Minibinder designs against a clostridial thioesterase domain

The target was a thioesterase domain-containing protein from Clostridia, and the binder was an 85-residue miniprotein.

Target sequence: MFKDYEHHANYYETDQMGCVHHSNFIRWMEEARIDMMEQMGCGYRSMEEAGIMSPVLEISCQYRTMVHFDDHILIRVRMKAYNAIRMTLSYEMRDKATGELRAAGESSHCFLNREGHPVSLKRTYPTWDEAFQKAMATQNI

Starting binder: GSFKKFAKEIVSFVKEQAKLLKPVPKGLKISIIDLKTGEIYIIQFEGPNIDYKDLYNKLEKYEDKFEKLLDEKSDPFIIRFELLN

This is the structural model for those sequences.
């Protein structure tokens, strides 16, 4: 089971009205995704060294309530779907103190070789395929 | 306002992701869903080269709508973008 990613909303992330600018949520999703991948033992640096890239094909964010300077946000990332060629992630962003849902999101990804063509993790990186399959089976326990 | 910064970040993000893909994406779809009213606004580009200046300009056409959504606490909305292959 993966630990939630904690983000502390900083002053530079807020606009002049004291609210965190909505563009930061996409970046927070990226931070949380990288953190989850590192917890799996499958960090993005290791993927780059192996010649595998994982671009975002689709990303969405549902904005519900405002985040303010100095808020602490817990971001839960879960694998919604995985099949060795594609991965779909879900995100829940909640206030740490109150549990209030601030935003929710989804992203989908493929895996590419250095030439930019799709690859199967099962064929190319079986230890990573095994880690992702295990995460799918155990992440909610 | 805050929408122009948001629109520039979307453009930057799309550029970053599109550079990684071969072949170059055939298009881009951006969906904006106002969950209170159920209104859906779609901006779509077709072709092998996304014109990022035009993308930014088209996003600006929705500035007044987005500023309202971005500033209202009780009006949830979804933004989704998808690289078309």
């Amino acid at each position: 089971m993966f630990k939630d990613y904690e983000h502390h909303a900083n002053y530079y992330e807020t606009d002049q009205m004291g609210c965190v600018h909505h563009s930061n949520f996409i970046r927070w999703m990226e931070e949380a995704r990288i953190d989850m991948m590192e917890q799996m033992g499958c960090g993005y640096r290791s993927m780059e060294e192996a010649g595998i890239m994982s671009p975002v094909l689709e990303i969405s964010c549902q904005y519900r309530t405002m985040v303010h300077f100095d808020d602490h946000i817990l971001i839960r990332v879960r694998m919604k779907a995985y099949n060795a060629i594609r991965m779909t992630l879900s995100y829940e962003m909640r206030d740490k103190a109150t549990g209030e849902l601030r935003a929710a999101g989804e992203s989908s990804h493929c895996f590419l070789n250095r030439e930019g063509h799709p690859v199967s993790l099962k064929r190319t990186y079986p230890t990573w395929d095994e880690a992702f399959q295990k995460a799918m089976a155990t992440q909610n326990i | 306002g805050s929408f122009k910064k948001f629109a520039k970040e979307i453009v930057s993000f799309v550029k970053e992701q599109a550079k990684l893909l071969k072949p170059v994406p055939k298009g881009l779809k951006i969906s904006i869903i106002d969950l209170k009213t159920g209104e859906i606004y779609i901006i779509q580009f077709e072709g092998p080269n996304i014109d990022y200046k035009d993308l930014y300009n088209k996003l600006e056409k929705y500035e007044d709508k987005f500023e309202k959504l971005l500033d209202e606490k009780s009006d949830p909305f979804i933004i989704r973008f998808e690289l078309l292959n």

The site centred on a target strand running from Leu57 to Tyr63, flanked by a helix bearing His22, Ser23, Ile26 and Arg27 and by loop residues including His21, Pro55, Val56 and Arg64. The starting binder paired its third strand with that strand and laid its first helix alongside. All structures and outcomes here were computed, and none was checked by experiment. Each design was compared with the parent, the best design up to that point.

1. F77L+I79W changed two residues of the binder's third strand. Phe77 had touched target His22 and Tyr63, and Ile79 had touched Tyr63; their backbones hydrogen-bonded to Tyr63 and Cys61, respectively. Introduced into the starting binder, the pair was a large setback for predicted binding. No reliable pose emerged. Losing a ring at 77 or forcing a bulky indole in at 79 could have spoiled the fit.

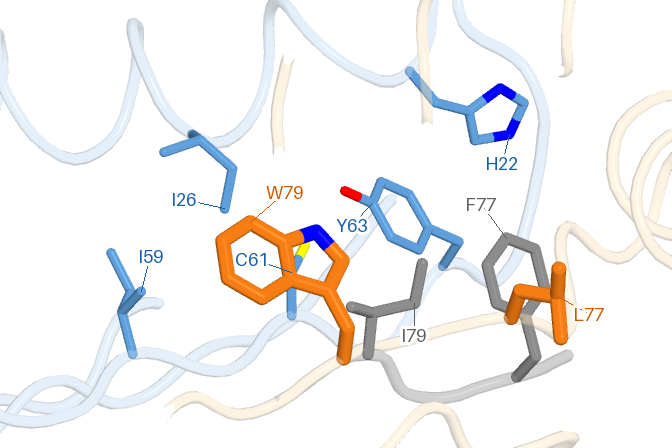
F77L+I79W overlaid on the parent's pose near target His22, Cys61 and Tyr63, with old side chains gray, new ones orange and target residues blue. These views use one predicted model apiece and draw its polar contacts as dashes; the text goes by what most predictions agree on, which may be fewer bonds.

2. L70Y replaced a leucine in the binder's second helix that rested against target His22. Carrying it, the binder was predicted to attach far less firmly. The model could not place the binder with confidence, perhaps because the larger, more polar tyrosine did not fit the leucine's space.

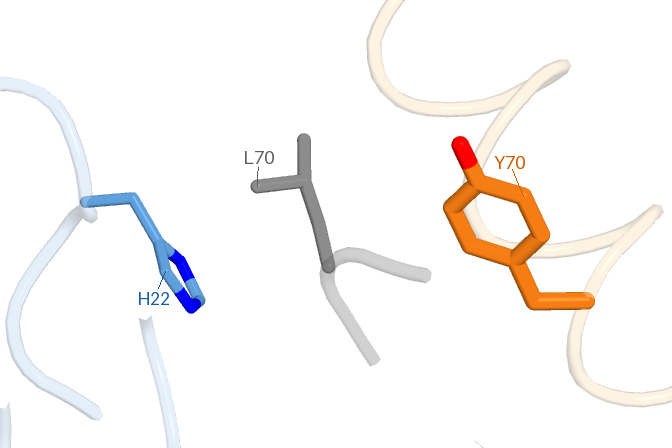
L70Y overlaid on the parent's pose beside target His22.

3. E9S shortened a first-helix glutamate that touched target Ser23 and formed a salt bridge with Arg27. In this variant, predicted recognition of the target was much better, and it became the parent. Ser9 only grazed Ser23, while binder Phe6 gained contact with target His21 and binder Leu21 with target Leu112. A smaller side chain may have let the helix settle more favorably, outweighing the lost salt bridge.

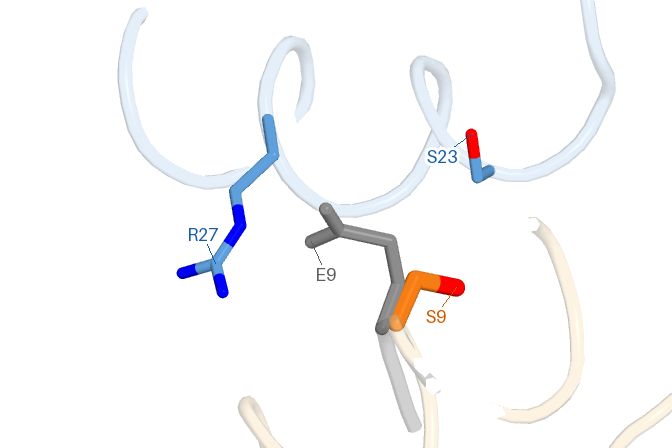
E9S with target Ser23 and Arg27.

4. K22E+E72Y+F81A+E82L altered four binder positions. Lys22 had touched target Gly116 and His117, with a backbone hydrogen bond to Gly116, and Glu72 had brushed Cys19 and Met66. Phe81 had packed against Ile26 and Ile59, and Glu82 had sat near the like-charged Glu58. In silico, the set lowered affinity sharply. Tyr72 gained packing and Leu82 removed the repulsion, but Glu22 lost its hydrogen bond and Ala81 kept only its backbone bond to Ile59. The missing ring at 81 was a plausible cause, though it was not isolated.

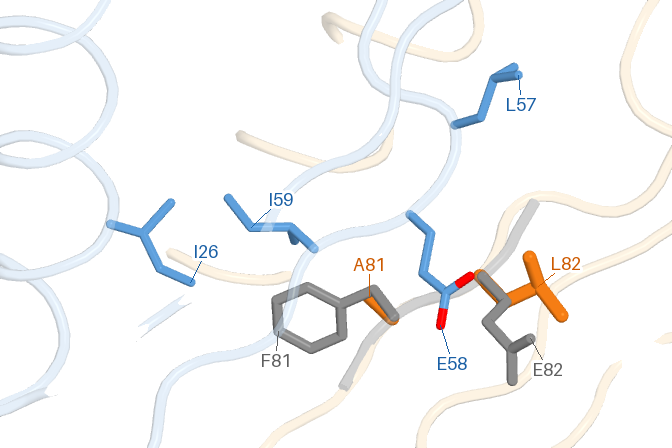
F81A+E82L with target Ile26, Leu57, Glu58 and Ile59.

5. K73G removed a side chain from the loop before the binder's third strand, where Lys73 had no stable target contact. The change was a setback for predicted binding. Gly73 made no stable contact either, so the interface offered no explanation; added loop flexibility was one possibility.

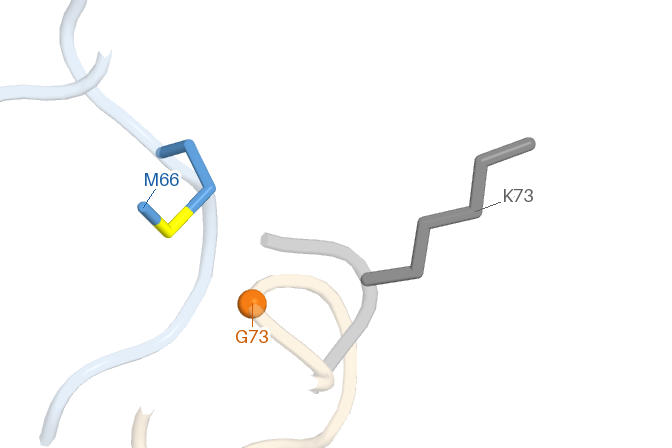
K73G near target Met66.

6. D75V+P76K changed the start of the binder's third strand. Asp75 had no lasting target contact, and Pro76 lay against target Arg64. With both changes, the binder was expected to attach much less firmly, and no dependable pose was found. Replacing proline may have loosened the strand's entry while bringing a positive charge near Arg64.

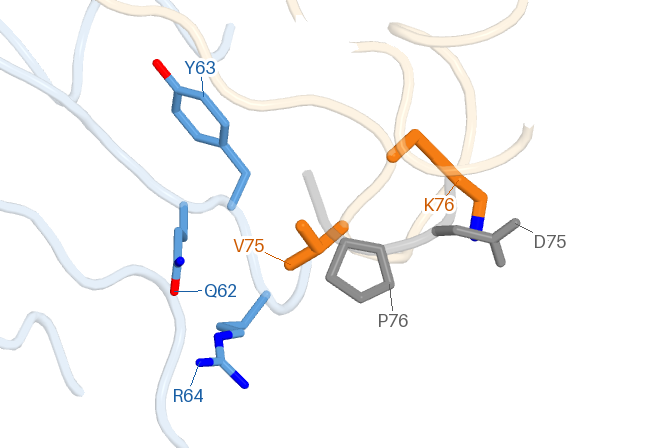
D75V+P76K with target Gln62, Tyr63 and Arg64.

7. L20F+I78M changed binder Leu20, which touched target Pro55, and binder Ile78, which touched Gln62. Modelled recognition of the target was better, and this design became the parent. Phe20 reached Met53 as well as Pro55, and Met78 stretched across Ser60, Cys61 and Gln62. Broader packing probably outweighed a new approach of binder Glu16 to the like-charged target Glu30, but this design could not separate the two changes.

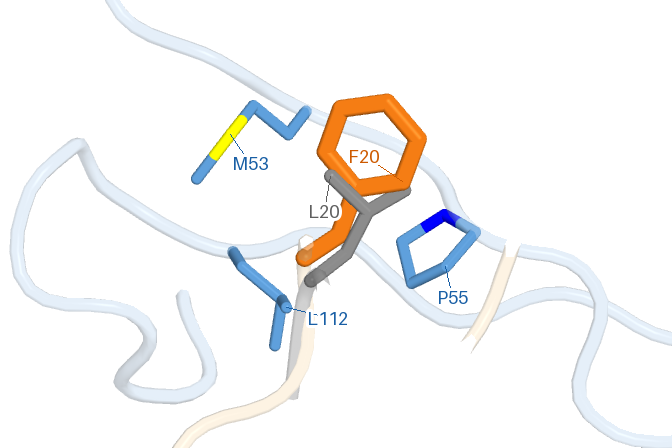
L20F with target Met53, Pro55 and Leu112.

8. K5R+E72K+I79L+E82V changed binder residues that touched target His21 (Lys5), Cys19 and Met66 (Glu72), Tyr63 (Ile79) and Glu58 (Glu82). In silico, affinity was essentially unaltered, and the parent was kept. Arg5 still met His21, Lys72 only skimmed Met66, and Leu79 held the backbone bond to Cys61 but lost Tyr63. Val82 removed the repulsion with Glu58. Small gains and losses may have cancelled.

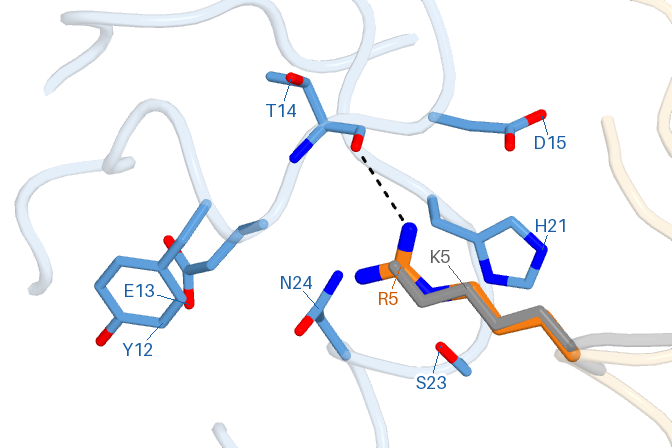
K5R with nearby target residues, including Asp15, His21 and Ser23.

9. F20L+P76K replaced binder Phe20, which covered target Met53 and Pro55, and binder Pro76, which leaned on Arg64. Together they were a major setback for computed binding. Leu20 kept only Pro55, Lys76 gave up Arg64 for a faint contact with Tyr63, and binder Ser2 lost a hydrogen bond to target His21. Either change could have been responsible.

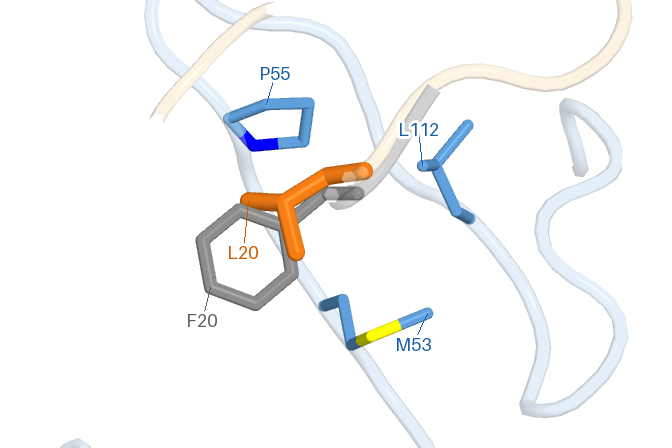
F20L with target Met53, Pro55 and Leu112.

10. F13L+L21F+L69F+R80L touched both binder helices and the pairing strand. Phe13 had packed against target Ile26, Val56 and Ile59, and Leu21 against Pro55 and Leu57; Leu69 had grazed His22, and Arg80 had lain on Ser60. Carrying the set, the binder was predicted to hold far less firmly. No trustworthy pose remained. Resizing three hydrophobic residues at once may have disrupted packing, but no single change could be blamed.

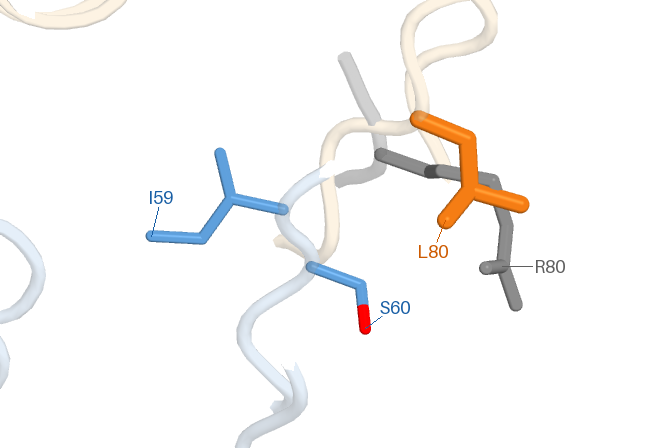
R80L overlaid on the parent's pose beside target Ile59 and Ser60.

11. P76K, on its own, replaced the binder proline that rested on target Arg64. Predicted recognition was much poorer. Lys76 made only glancing contact with Tyr63 and Arg64, and although binder Asp75 gained a backbone bond to Arg64, binder Glu72 left target Cys19 and Met66. In this strand alignment, proline probably held the preceding loop in place. This change was enough to account for the loss in design 9.

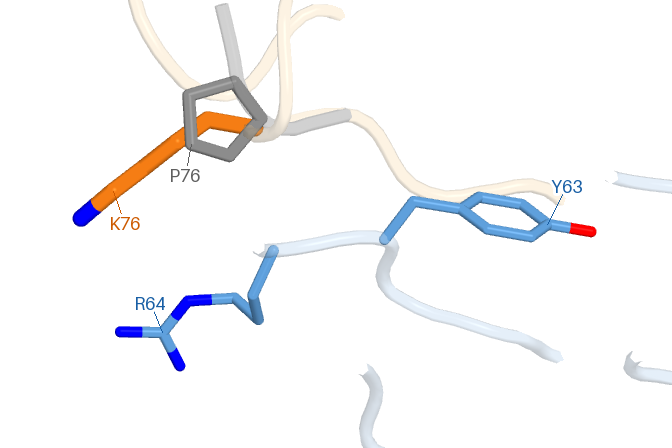
P76K with target Tyr63 and Arg64.

12. K73G+P76K replaced binder Lys73, which had no stable partner, and Pro76, the neighbor of target Arg64. In silico, affinity fell steeply. Binder Lys76 and Asp75 formed backbone bonds with target Tyr63 and Arg64, respectively, but Glu72 again lost Cys19 and Met66. The new bonds apparently did not compensate for the rearranged loop.

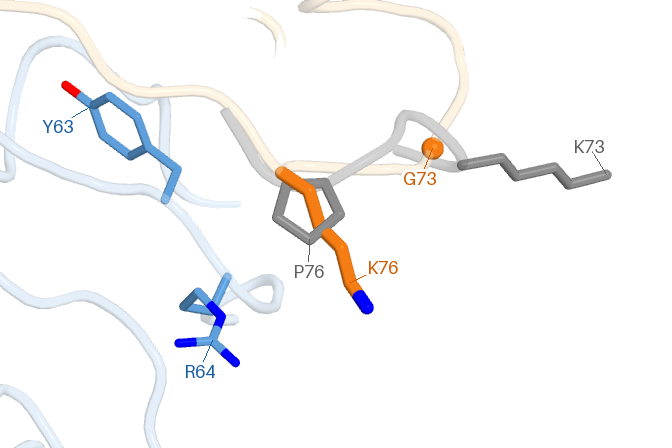
K73G+P76K with target Tyr63 and Arg64.

13. F13L+E72R+I79L+E82K changed binder Phe13, seated on target Ile26, Val56 and Ile59, along with Glu72 (on Cys19 and Met66), Ile79 (on Tyr63) and Glu82 (beside Glu58). The combination was a setback for predicted binding. Leu13 reached only Ile26 and Arg72 just brushed Met66, while Leu79 kept its contacts and Lys82 touched Glu58 without a salt bridge. Since design 8 had tolerated similar changes at 72 and 79, the smaller residue at 13 was the leading suspect.

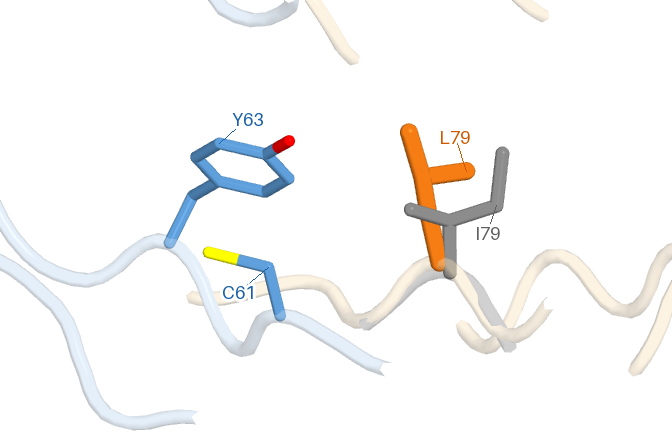
I79L with target Cys61 and Tyr63.

14. S2K+F6M+F20E+F77I replaced binder Ser2, hydrogen-bonded to target His21, and three phenylalanines. Phe6 had covered target His21, His22 and Ser23, Phe20 had covered Met53 and Pro55, and Phe77 had covered His22 and Tyr63. The resulting binder was expected to attach far less firmly and could not be placed reliably. Removing three rings, and putting a charge against a nonpolar patch, probably cost too much packing.

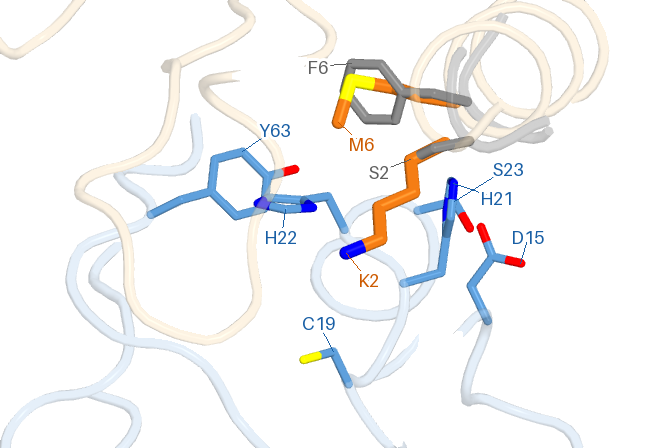
S2K+F6M overlaid on the parent's pose near target His21, His22, Ser23 and Tyr63.

15. F20L alone returned leucine to the binder position that covered target Met53 and Pro55. Predicted recognition was intact, and the parent was kept. Leu20 retained Pro55 but lost Met53, and binder Glu16 no longer sat close to target Glu30. The ring thus seemed dispensable, suggesting that Met78 had supplied much of the gain in design 7.

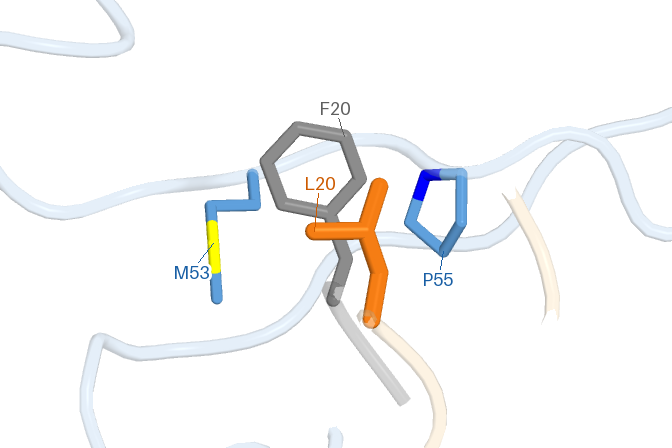
F20L with target Met53 and Pro55.

16. K73G was made in the current parent, where binder Lys73 still lacked a stable target contact. In silico, it lowered affinity greatly, a larger loss than in design 5. Gly73 only grazed target Met66. The contacts again explained little, hinting at an effect on the loop's conformation.

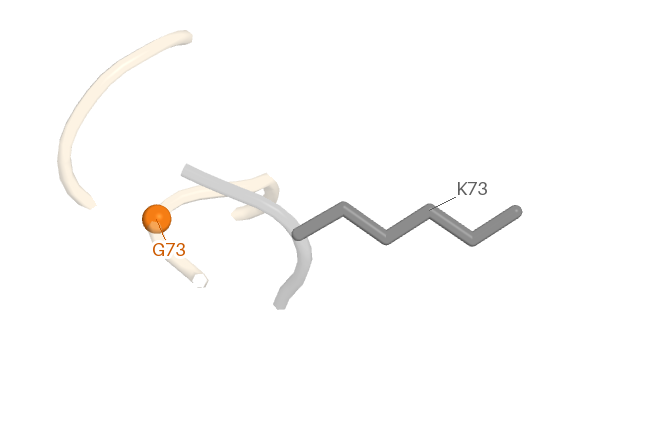
K73G with variant and parent superimposed and no target residue near enough to draw.

17. K73G+D75V replaced binder Lys73 and Asp75, neither of which had a lasting target contact. The pair was a large setback for modelled binding. Gly73 skimmed target Met66 and Val75 skimmed Tyr63, while binder Glu72 lost Cys19 and Met66. The loop seemed to surrender its old contacts without finding firm replacements.

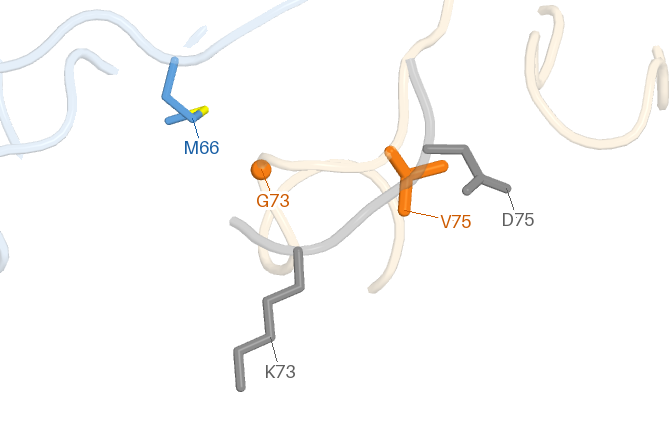
K73G+D75V with variant and parent superimposed near target Met66.

18. F13D put a short acid in place of the binder ring lying on target Ile26, Val56 and Ile59. Carrying it, the binder was predicted to attach less firmly. Asp13 left all three and only brushed Arg27. Binder Ser9 gained a hydrogen bond to Arg27, but Phe20 lost Pro55. As with leucine in design 13, the likely cost was leaving the hydrophobic patch poorly covered.

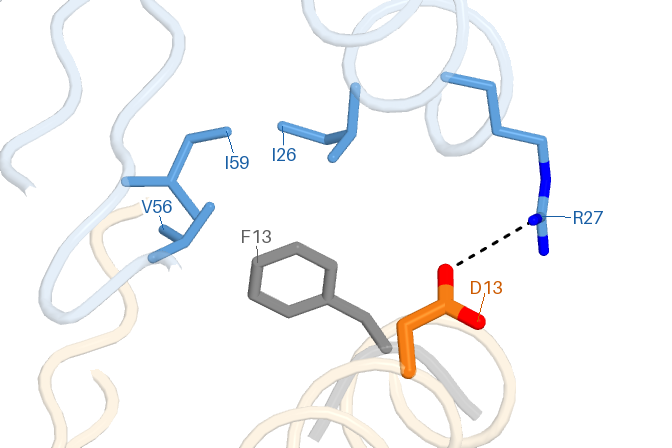
F13D with target Ile26, Arg27, Val56 and Ile59.

19. K73G+D75V+P76K+M78I changed binder Lys73 and Asp75, both without stable contacts, Pro76, on target Arg64, and Met78, across Ser60, Cys61 and Gln62. Predicted recognition was better, and this design became the parent. The binder strand slid by two residues, so that Val75, Phe77 and Ile79 now made the backbone bonds to target Tyr63, Cys61 and Ile59. Val75 packed against Tyr63, Lys76 against Gln62, and Ile78 against Glu58 and Ser60, while Gly73 grazed Tyr63 and Arg64. Binder Phe77 left His22, and binder Leu70 gained Tyr63. The first three changes had each featured in predicted losses. Together with Ile78 they probably allowed a new alignment, with glycine easing the turn, strand-favoring valine pairing with the target, and proline no longer constraining the backbone.

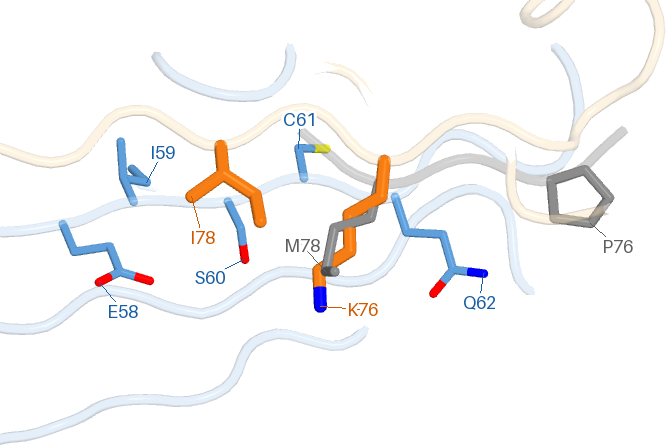
P76K+M78I with variant and parent superimposed along target Glu58 to Gln62.

Design 19 was the best overall, with a confidently modelled interface and predicted binding far better than the start. It carried E9S+L20F+K73G+D75V+P76K, position 78 having returned to isoleucine.

Final binder: GSFKKFAKSIVSFVKEQAKFLKPVPKGLKISIIDLKTGEIYIIQFEGPNIDYKDLYNKLEKYEDKFEKLLDEGSVKFIIRFELLN

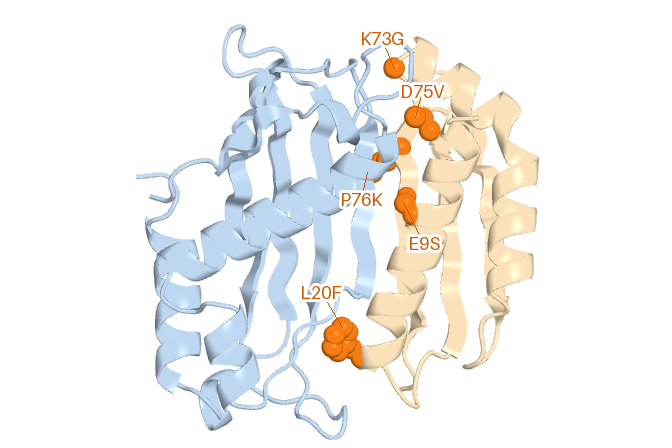
The final complex, with the target pale blue, the binder pale orange and side chains that differ from the start shown as orange spheres.

The predictions favored a binder that extended the target's sheet, with backbone bonds from binder 75, 77, 79 and 81 to target Tyr63, Cys61, Ile59 and Leu57, and hydrophobic side chains at those positions. On the first helix, they favored a large aromatic at 13 over target Ile26, Val56 and Ile59, a small residue at 9 rather than a salt bridge to Arg27, and leucine or phenylalanine at 20 over Pro55. Binder Phe6 and Leu70 covered target His22 and Tyr63 in the final model, though Phe6 was never varied alone. The predictions disfavored an acid at 13, tyrosine at 70, and combinations that stripped rings from 6, 77 or 81. They also disfavored piecemeal changes at 73, 75 and 76, which helped only as a set with Ile78, when the strand took up its new alignment.